A lysine flanked by an isoleucine and a glutamate stands out on one strand of the YwpF-like protein from Bacillales, within reach of both chains of the antibody Fv designed against it. The structures and binding outcomes described here all come from computational prediction, and none is measured.

Target sequence: MKTFKLISLQVVEEDGLKEIALDDGLIINKEDEYSNWLIEAYTDKSYTRYFSDALDQQKELVVQAVITKKENDPAAFVTRVSSIKELENHISVLLEGSLKRTKSDYAELLLDSLLQSGMEGDVLLNEFKTKMKSKPGLAAVKK

Starting Fv: VH: QVQLQESGPGLVKPSETLSLTCTVSGFSVGSAYSHWVRQAPGKGLEWLGVIFLTGIPSYNTPFTSRLTISVDTSKNQFSLKLSSVTAADTAVYYCARADFDVIDHWGQGTLVTVSS VL: EIVLTQSPDFQSVTPKEKVTITCRASQSVGRQLHWYQQKPDQSPKLLIKHATELHSGIPSRFSGSGSGTDFTLTINSLEAEDAATYYCQQNRGSSETFGQGTKLEIK

This is the structural model for those sequences.
Amino acid sequence: MKTFKLISLQVVEEDGLKEIALDDGLIINKEDEYSNWLIEAYTDKSYTRYFSDALDQQKELVVQAVITKKENDPAAFVTRVSSIKELENHISVLLEGSLKRTKSDYAELLLDSLLQSGMEGDVLLNEFKTKMKSKPGLAAVKK
Amino acid sequence: QVQLQESGPGLVKPSETLSLTCTVSGFSVGSAYSHWVRQAPGKGLEWLGVIFLTGIPSYNTPFTSRLTISVDTSKNQFSLKLSSVTAADTAVYYCARADFDVIDHWGQGTLVTVSS
Amino acid sequence: EIVLTQSPDFQSVTPKEKVTITCRASQSVGRQLHWYQQKPDQSPKLLIKHATELHSGIPSRFSGSGSGTDFTLTINSLEAEDAATYYCQQNRGSSETFGQGTKLEIK
């Protein structure tokens, strides 16, 4: 079992990424027979409805997480909400799931996404530089 | 095999602090939610509190001023302290584990009597 | 605080018959409602998690249903070993709570 600091969390949605603002968080590799991962996110109470609907519907959430250091590349996980605990001004959300393997590095996936959207020239370069810093989710991760 | 074992004094004087330790085996205390639950003789179950994986506690409202739950990962233990006890705190105290979110393993329980 | 109210408090039942126990929450807990069995002088035992999921090793005669505020535990063919007290529990609120319990006895 290995425990890591959860730096950022984003849910991959049809229209792009949904940022989950964290007050605190952990990610745990159980290193068990099924390669289970747990994500505990301590977030603003405004997220209650979003995660409640996902839990009630047993919805699969593809998430991206930056682990340990803010400079690290995002890792993607296929998860579901296990529980929500409502607190005074916050909620604690427990996600369980597995690591989603990709075959290409992030920079290549980002560049391909921008080219397929029709970007070129200086627009492409500027958008690539901006998004390499913010590291948004990509449609290729959904595949 | 997952196991939880409560330990501590079975008799505590009024106004003093009830202190219990749960020793766990078969899992790391840091990889699960750690709960305390009690049951007064002849009565139902009463949840006392939990500590999350982040180390943030959540206590049952009547106990927020008197209850402390703590974790010692190096000893694979978690503990309960309940201050200013009265006869109403006489109960069987259970430690419990939630591997994901649901309590799935319970200790044997230990009777604590609060009496002069 | 989310209050869980069980019904009935007590029921005397005949073996092989169907038993239902209800649990009503004072506010929605979604599917975060769980069922436990406690036999005399024993620790509680998890039966049903997340309203409907049978816990590993629990006999299939046990089932759970419901969501939101209204939940039911069903024992489809009661056996003598099922004599126990049954509790619902929610883990959605900041204070987790148990129902008051339903005691089943065998006639």

Binder residues are marked HC (heavy chain) or LC (light chain), and numbering runs sequentially along each chain.

That lysine, target K85, starts out salt-bridged to LC E96 and covered by HC F52. Beside it, LC R92 pairs with target E86. HC Y33 and CDR-H2 gather around target E40, while HC D99 pairs with target K30. Each variant is compared with the baseline, the best design up to that point.

The variant with T to R at HC position 54 and R to N at LC position 92 is predicted to bind far less strongly. In the baseline, HC T54 lies against target G25, L26 and E40, and LC R92 hydrogen-bonds to target S52 besides pairing with E86. The variant cannot be placed reliably on the target. Asparagine cannot keep the salt bridge, and arginine may crowd CDR-H2, but the effects are inseparable here.

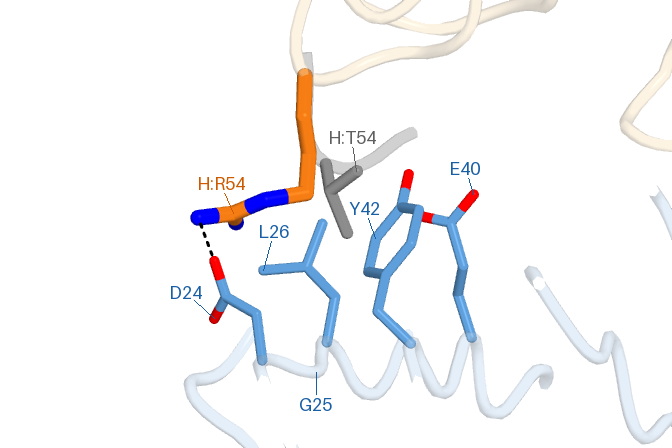
T to R at HC position 54 near target G25, L26 and E40, with the old side chain gray, the new one orange and target residues blue. Each close-up shows one of several predicted models, with close polar atoms joined by dashes; the discussion ignores those that don't recur across predictions.

With Y to R at HC position 33 and R to Y at LC position 92 in place, predicted engagement is far worse than the baseline's. HC Y33, in CDR-H1, normally hydrogen-bonds to target E40 and rests on target L94, while LC R92 supplies the charge opposite target E86. No trustworthy complex emerges, and either mutation could be responsible.

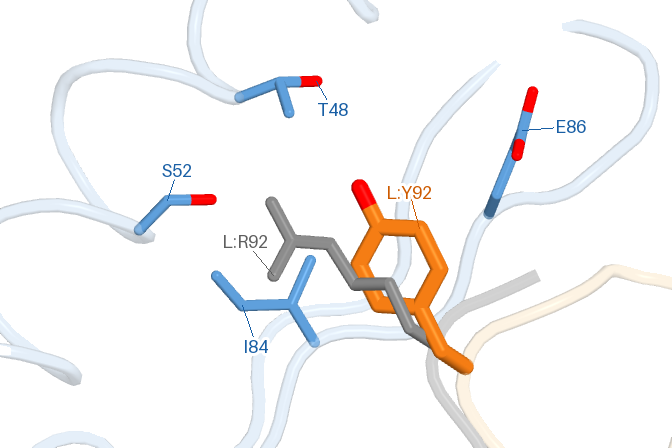
R to Y at LC position 92, with target S52, I84 and E86.

If G changes to Y at LC position 93, affinity is expected to increase. This CDR-L3 glycine offers only a backbone hydrogen bond to target K85, whereas tyrosine lays a side chain against target E86. CDR-H2 loses some contact with target E40 but reaches D24. The added surface plausibly outweighs the losses, and LC Y93 joins the baseline.

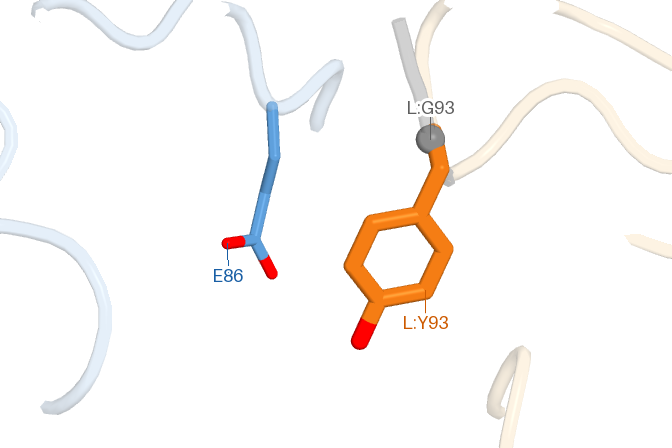
G to Y at LC position 93, beside target E86.

With D to E at HC position 99 and N to W at LC position 91, predicted binding goes down sharply. The baseline has a salt bridge from HC D99, in CDR-H3, to target K30, and a backbone hydrogen bond from LC N91 to target K85. The new arrangement is too uncertain to read. A longer acid might misalign the bridge, or tryptophan might not fit.

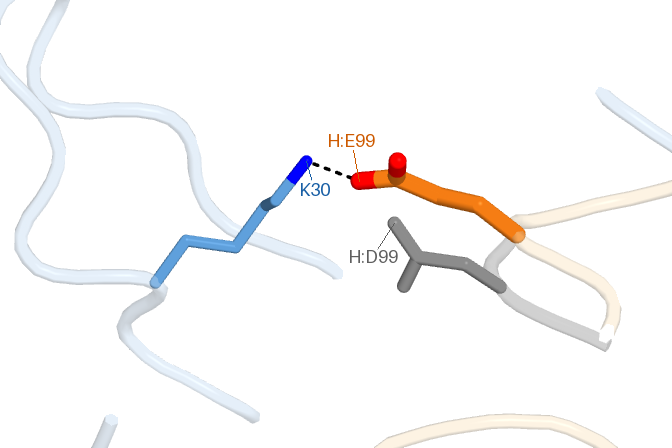
D to E at HC position 99, beside target K30.

The variant with F to Y at HC position 52 is predicted to bind less strongly. Both rings sit against target K85 and L87, and neighbouring CDR-H2 residues even regain contact with target E40. The contacts do not explain the decline, though burying an unpaired hydroxyl could carry a cost.

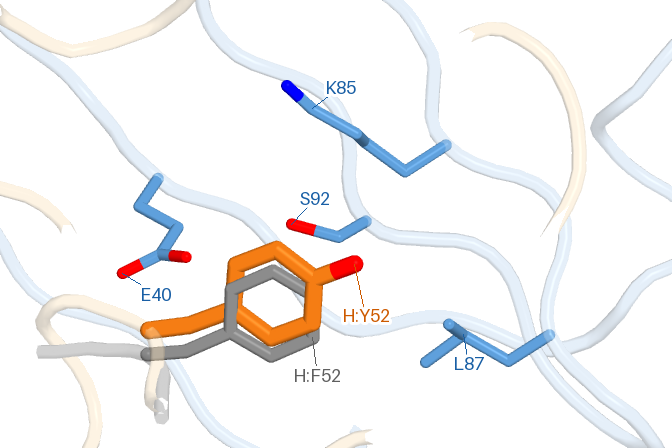
F to Y at HC position 52, with target K85, L87 and S92.

With S to T at LC position 94, the target is predicted to be engaged less well. The main-chain hydrogen bond to target E86 survives, but the residue's packing moves from target K85 to L87. The HC gains contacts with target K85 and E40, so the cause is unclear. Perhaps a branched side chain sits awkwardly where the backbones meet.

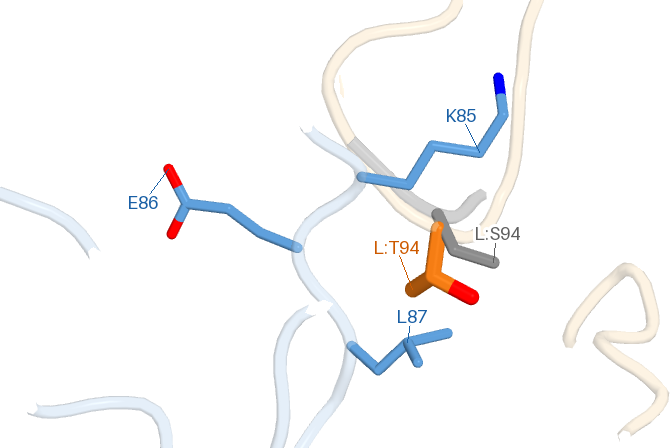
S to T at LC position 94, along target K85, E86 and L87.

If Y changes to D at LC position 93, affinity is expected to fall steeply. Aspartate recovers the backbone hydrogen bond to target K85 that glycine makes, but gives up the ring's contact with target E86. It also brings a negative charge near that glutamate. Lost packing and repulsion likely outweigh the contacts gained elsewhere, and the baseline keeps tyrosine.

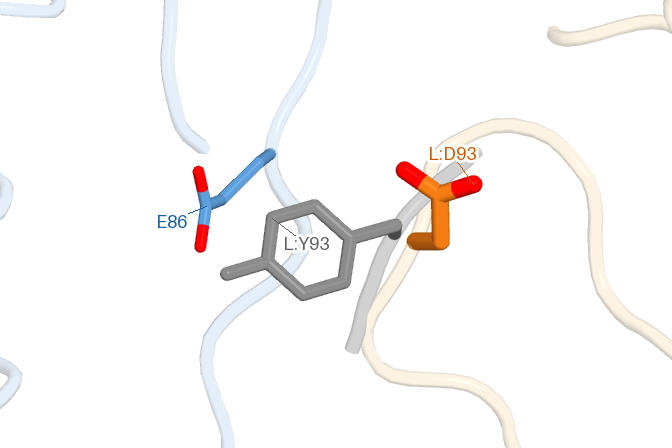
Y to D at LC position 93, beside target E86.

With T to I at HC position 54, predicted binding goes up. Threonine in this baseline touches target D24 and L26. Isoleucine spreads over target D24, G25, E40 and Y42, and its backbone hydrogen-bonds to E40. A larger, nonpolar branched side chain seems to cover this strand surface better, and HC Y33 also gains contact with target L94. HC I54 is carried forward.

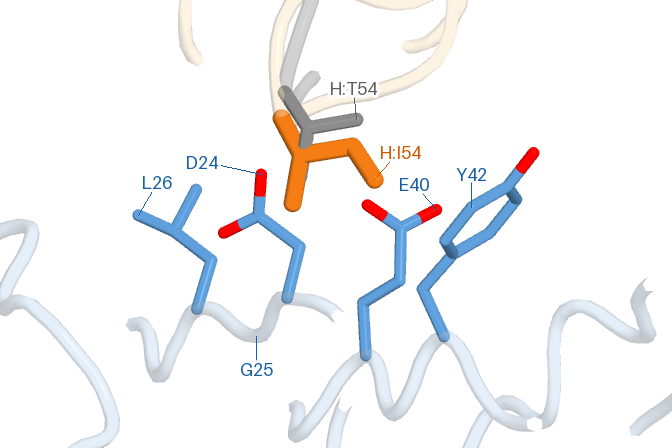
T to I at HC position 54, with target D24, G25, E40 and Y42.

The variant with I to F at HC position 54 and S to R at LC position 94 is predicted to bind far less strongly. Phenylalanine keeps isoleucine's neighbours and adds target L26, but loses the backbone hydrogen bond to target E40. Arginine trades contact with target L87 for a salt bridge to E88. Meanwhile HC Y33, F52 and L53 let go of target L94, S92 and I28, respectively. Extra bulk may displace the loops, though neither mutation can be blamed alone.

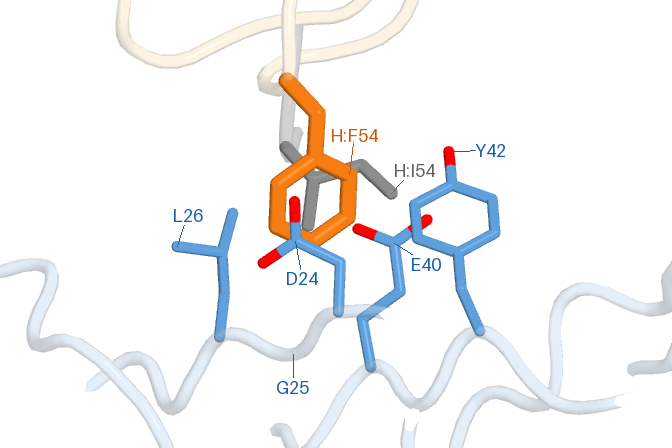
I to F at HC position 54, with target D24, L26, E40 and Y42.

With R to Y at LC position 92 as the only mutation, modelled engagement is far worse than the baseline's. Arginine hydrogen-bonds to target S52, leans on I84, and holds E86 through both backbone and charge. Tyrosine yields no dependable placement. This suggests that the long cation is an anchor, and that its removal contributes to the results of both earlier variants lacking it.

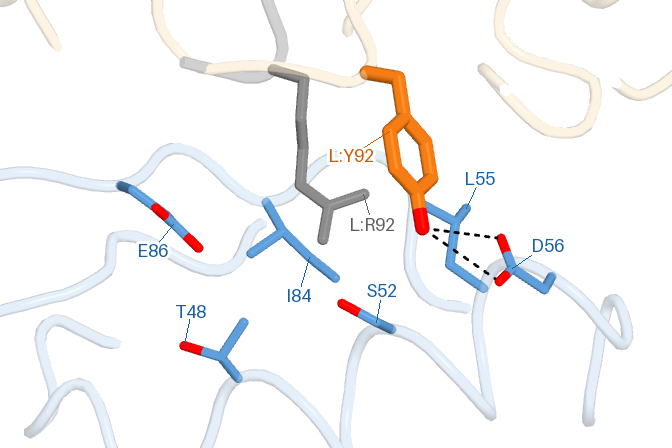
R to Y at LC position 92, among target S52, L55, I84 and E86.

If Y changes to R at HC position 33, affinity is expected to decrease. Arginine replaces tyrosine's hydrogen bond to target E40 with a salt bridge, hydrogen-bonds to target S92 and still touches L94. However, it no longer lies against E40, and its charge comes close to target K85. Repulsion and the missing ring may cost more than the bridge returns, so check every charged neighbour before pairing one.

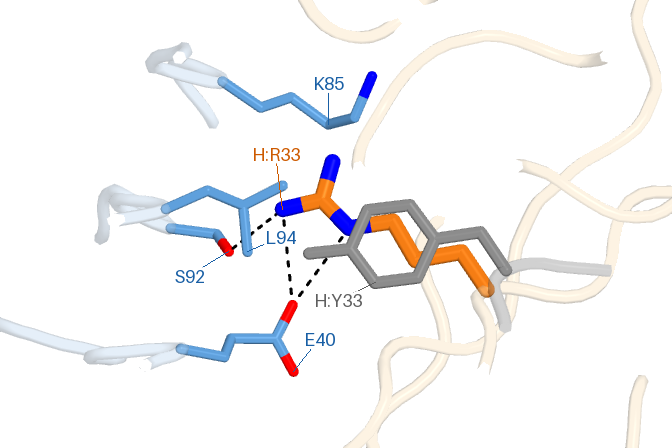
Y to R at HC position 33, with target E40, K85, S92 and L94.

With N to D at LC position 91, predicted binding stays about where it is. Asparagine now only grazes target I84 and K85, while aspartate makes a backbone hydrogen bond to K85 but no salt bridge. HC Y33 gains a hydrogen bond to target S92, and LC S94 loses contact with target L87. These changes may cancel, and the baseline retains asparagine.

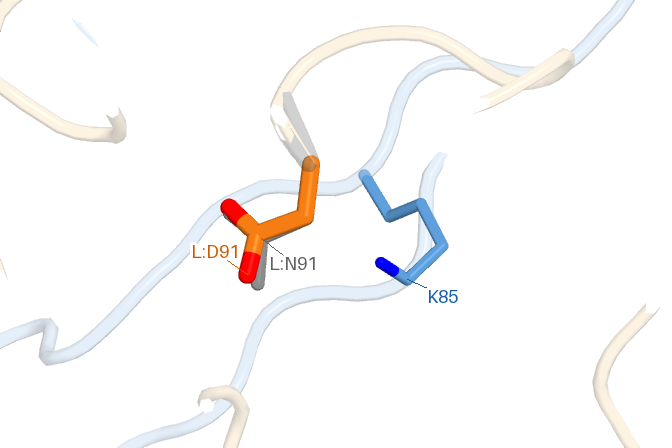
N to D at LC position 91, beside target K85.

The variant with F to L at HC position 52 and E to D at LC position 96 is predicted to bind more strongly. Leucine merely brushes target K85, L87 and S92, where phenylalanine rests, and the shorter acid preserves the salt bridge to K85. Elsewhere HC Y33 hydrogen-bonds to target S92, HC L53 reaches target L38, and the LC Y93 backbone bonds to target K85. Smaller side chains may let the surrounding loops settle, but neither mutation can claim the gain alone. Both enter the baseline.

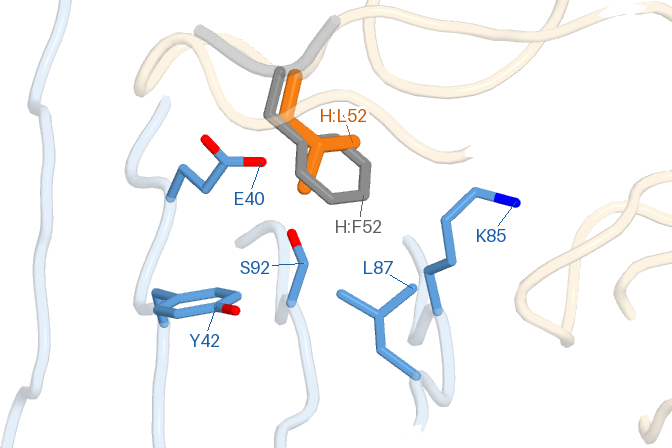
F to L at HC position 52, with target E40, K85, L87 and S92.

With S to V at HC position 31, the target is predicted to be engaged about as well as by the baseline. This CDR-H1 serine touches target M1, and valine adds I28. The extra contact apparently brings little, so serine stays.

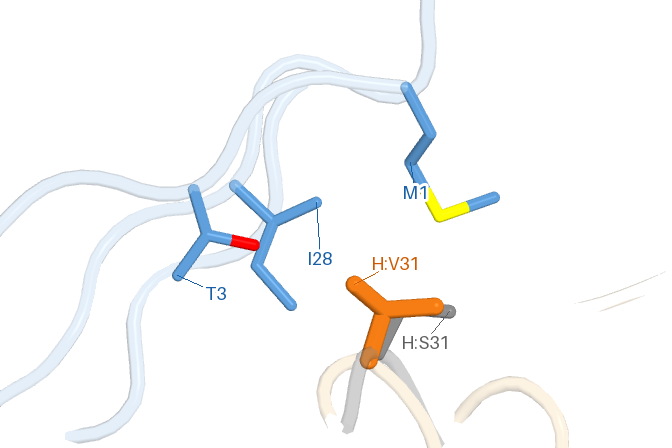
S to V at HC position 31, near target M1 and I28.

The best design overall carries HC L52, HC I54, LC Y93 and LC D96. Its interface is modelled with confidence, and it is predicted to bind far better than the starting Fv.

Final Fv: VH: QVQLQESGPGLVKPSETLSLTCTVSGFSVGSAYSHWVRQAPGKGLEWLGVILLIGIPSYNTPFTSRLTISVDTSKNQFSLKLSSVTAADTAVYYCARADFDVIDHWGQGTLVTVSS VL: EIVLTQSPDFQSVTPKEKVTITCRASQSVGRQLHWYQQKPDQSPKLLIKHATELHSGIPSRFSGSGSGTDFTLTINSLEAEDAATYYCQQNRYSSDTFGQGTKLEIK

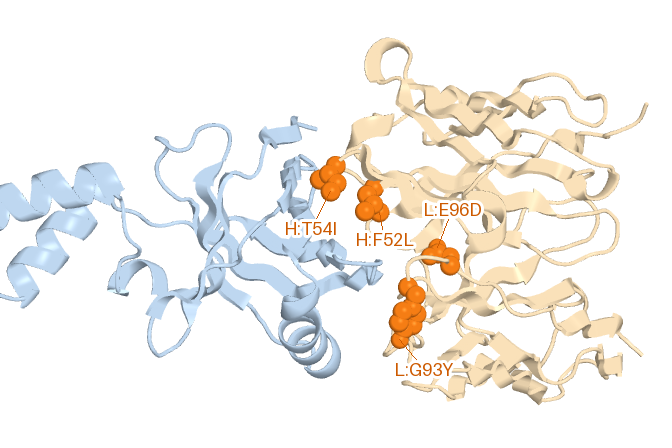
The final complex, with the target pale blue, the binder pale orange and side chains that differ from the start as orange spheres.

Against this target, the predictions favor a CDR-L3 that follows target I84 through L87. It does best with arginine at LC position 92 for target S52 and E86, tyrosine at 93 over E86, a small serine at 94 and an acid at 96 for target K85. Around target E40, they favor tyrosine at HC position 33 and the branched, nonpolar isoleucine at HC position 54. HC L52 and LC D96 are supported only as a pair, and the bridge from HC D99 to target K30 is retained without being tested alone.

The predictions argue against removing LC R92, placing an acid at LC position 93, putting a cation at HC position 33, or adding a ring hydroxyl at HC position 52 or a branch at LC position 94. Very bulky residues at HC position 54 and LC positions 91 and 94 also deserve caution, although that evidence comes only from paired mutations.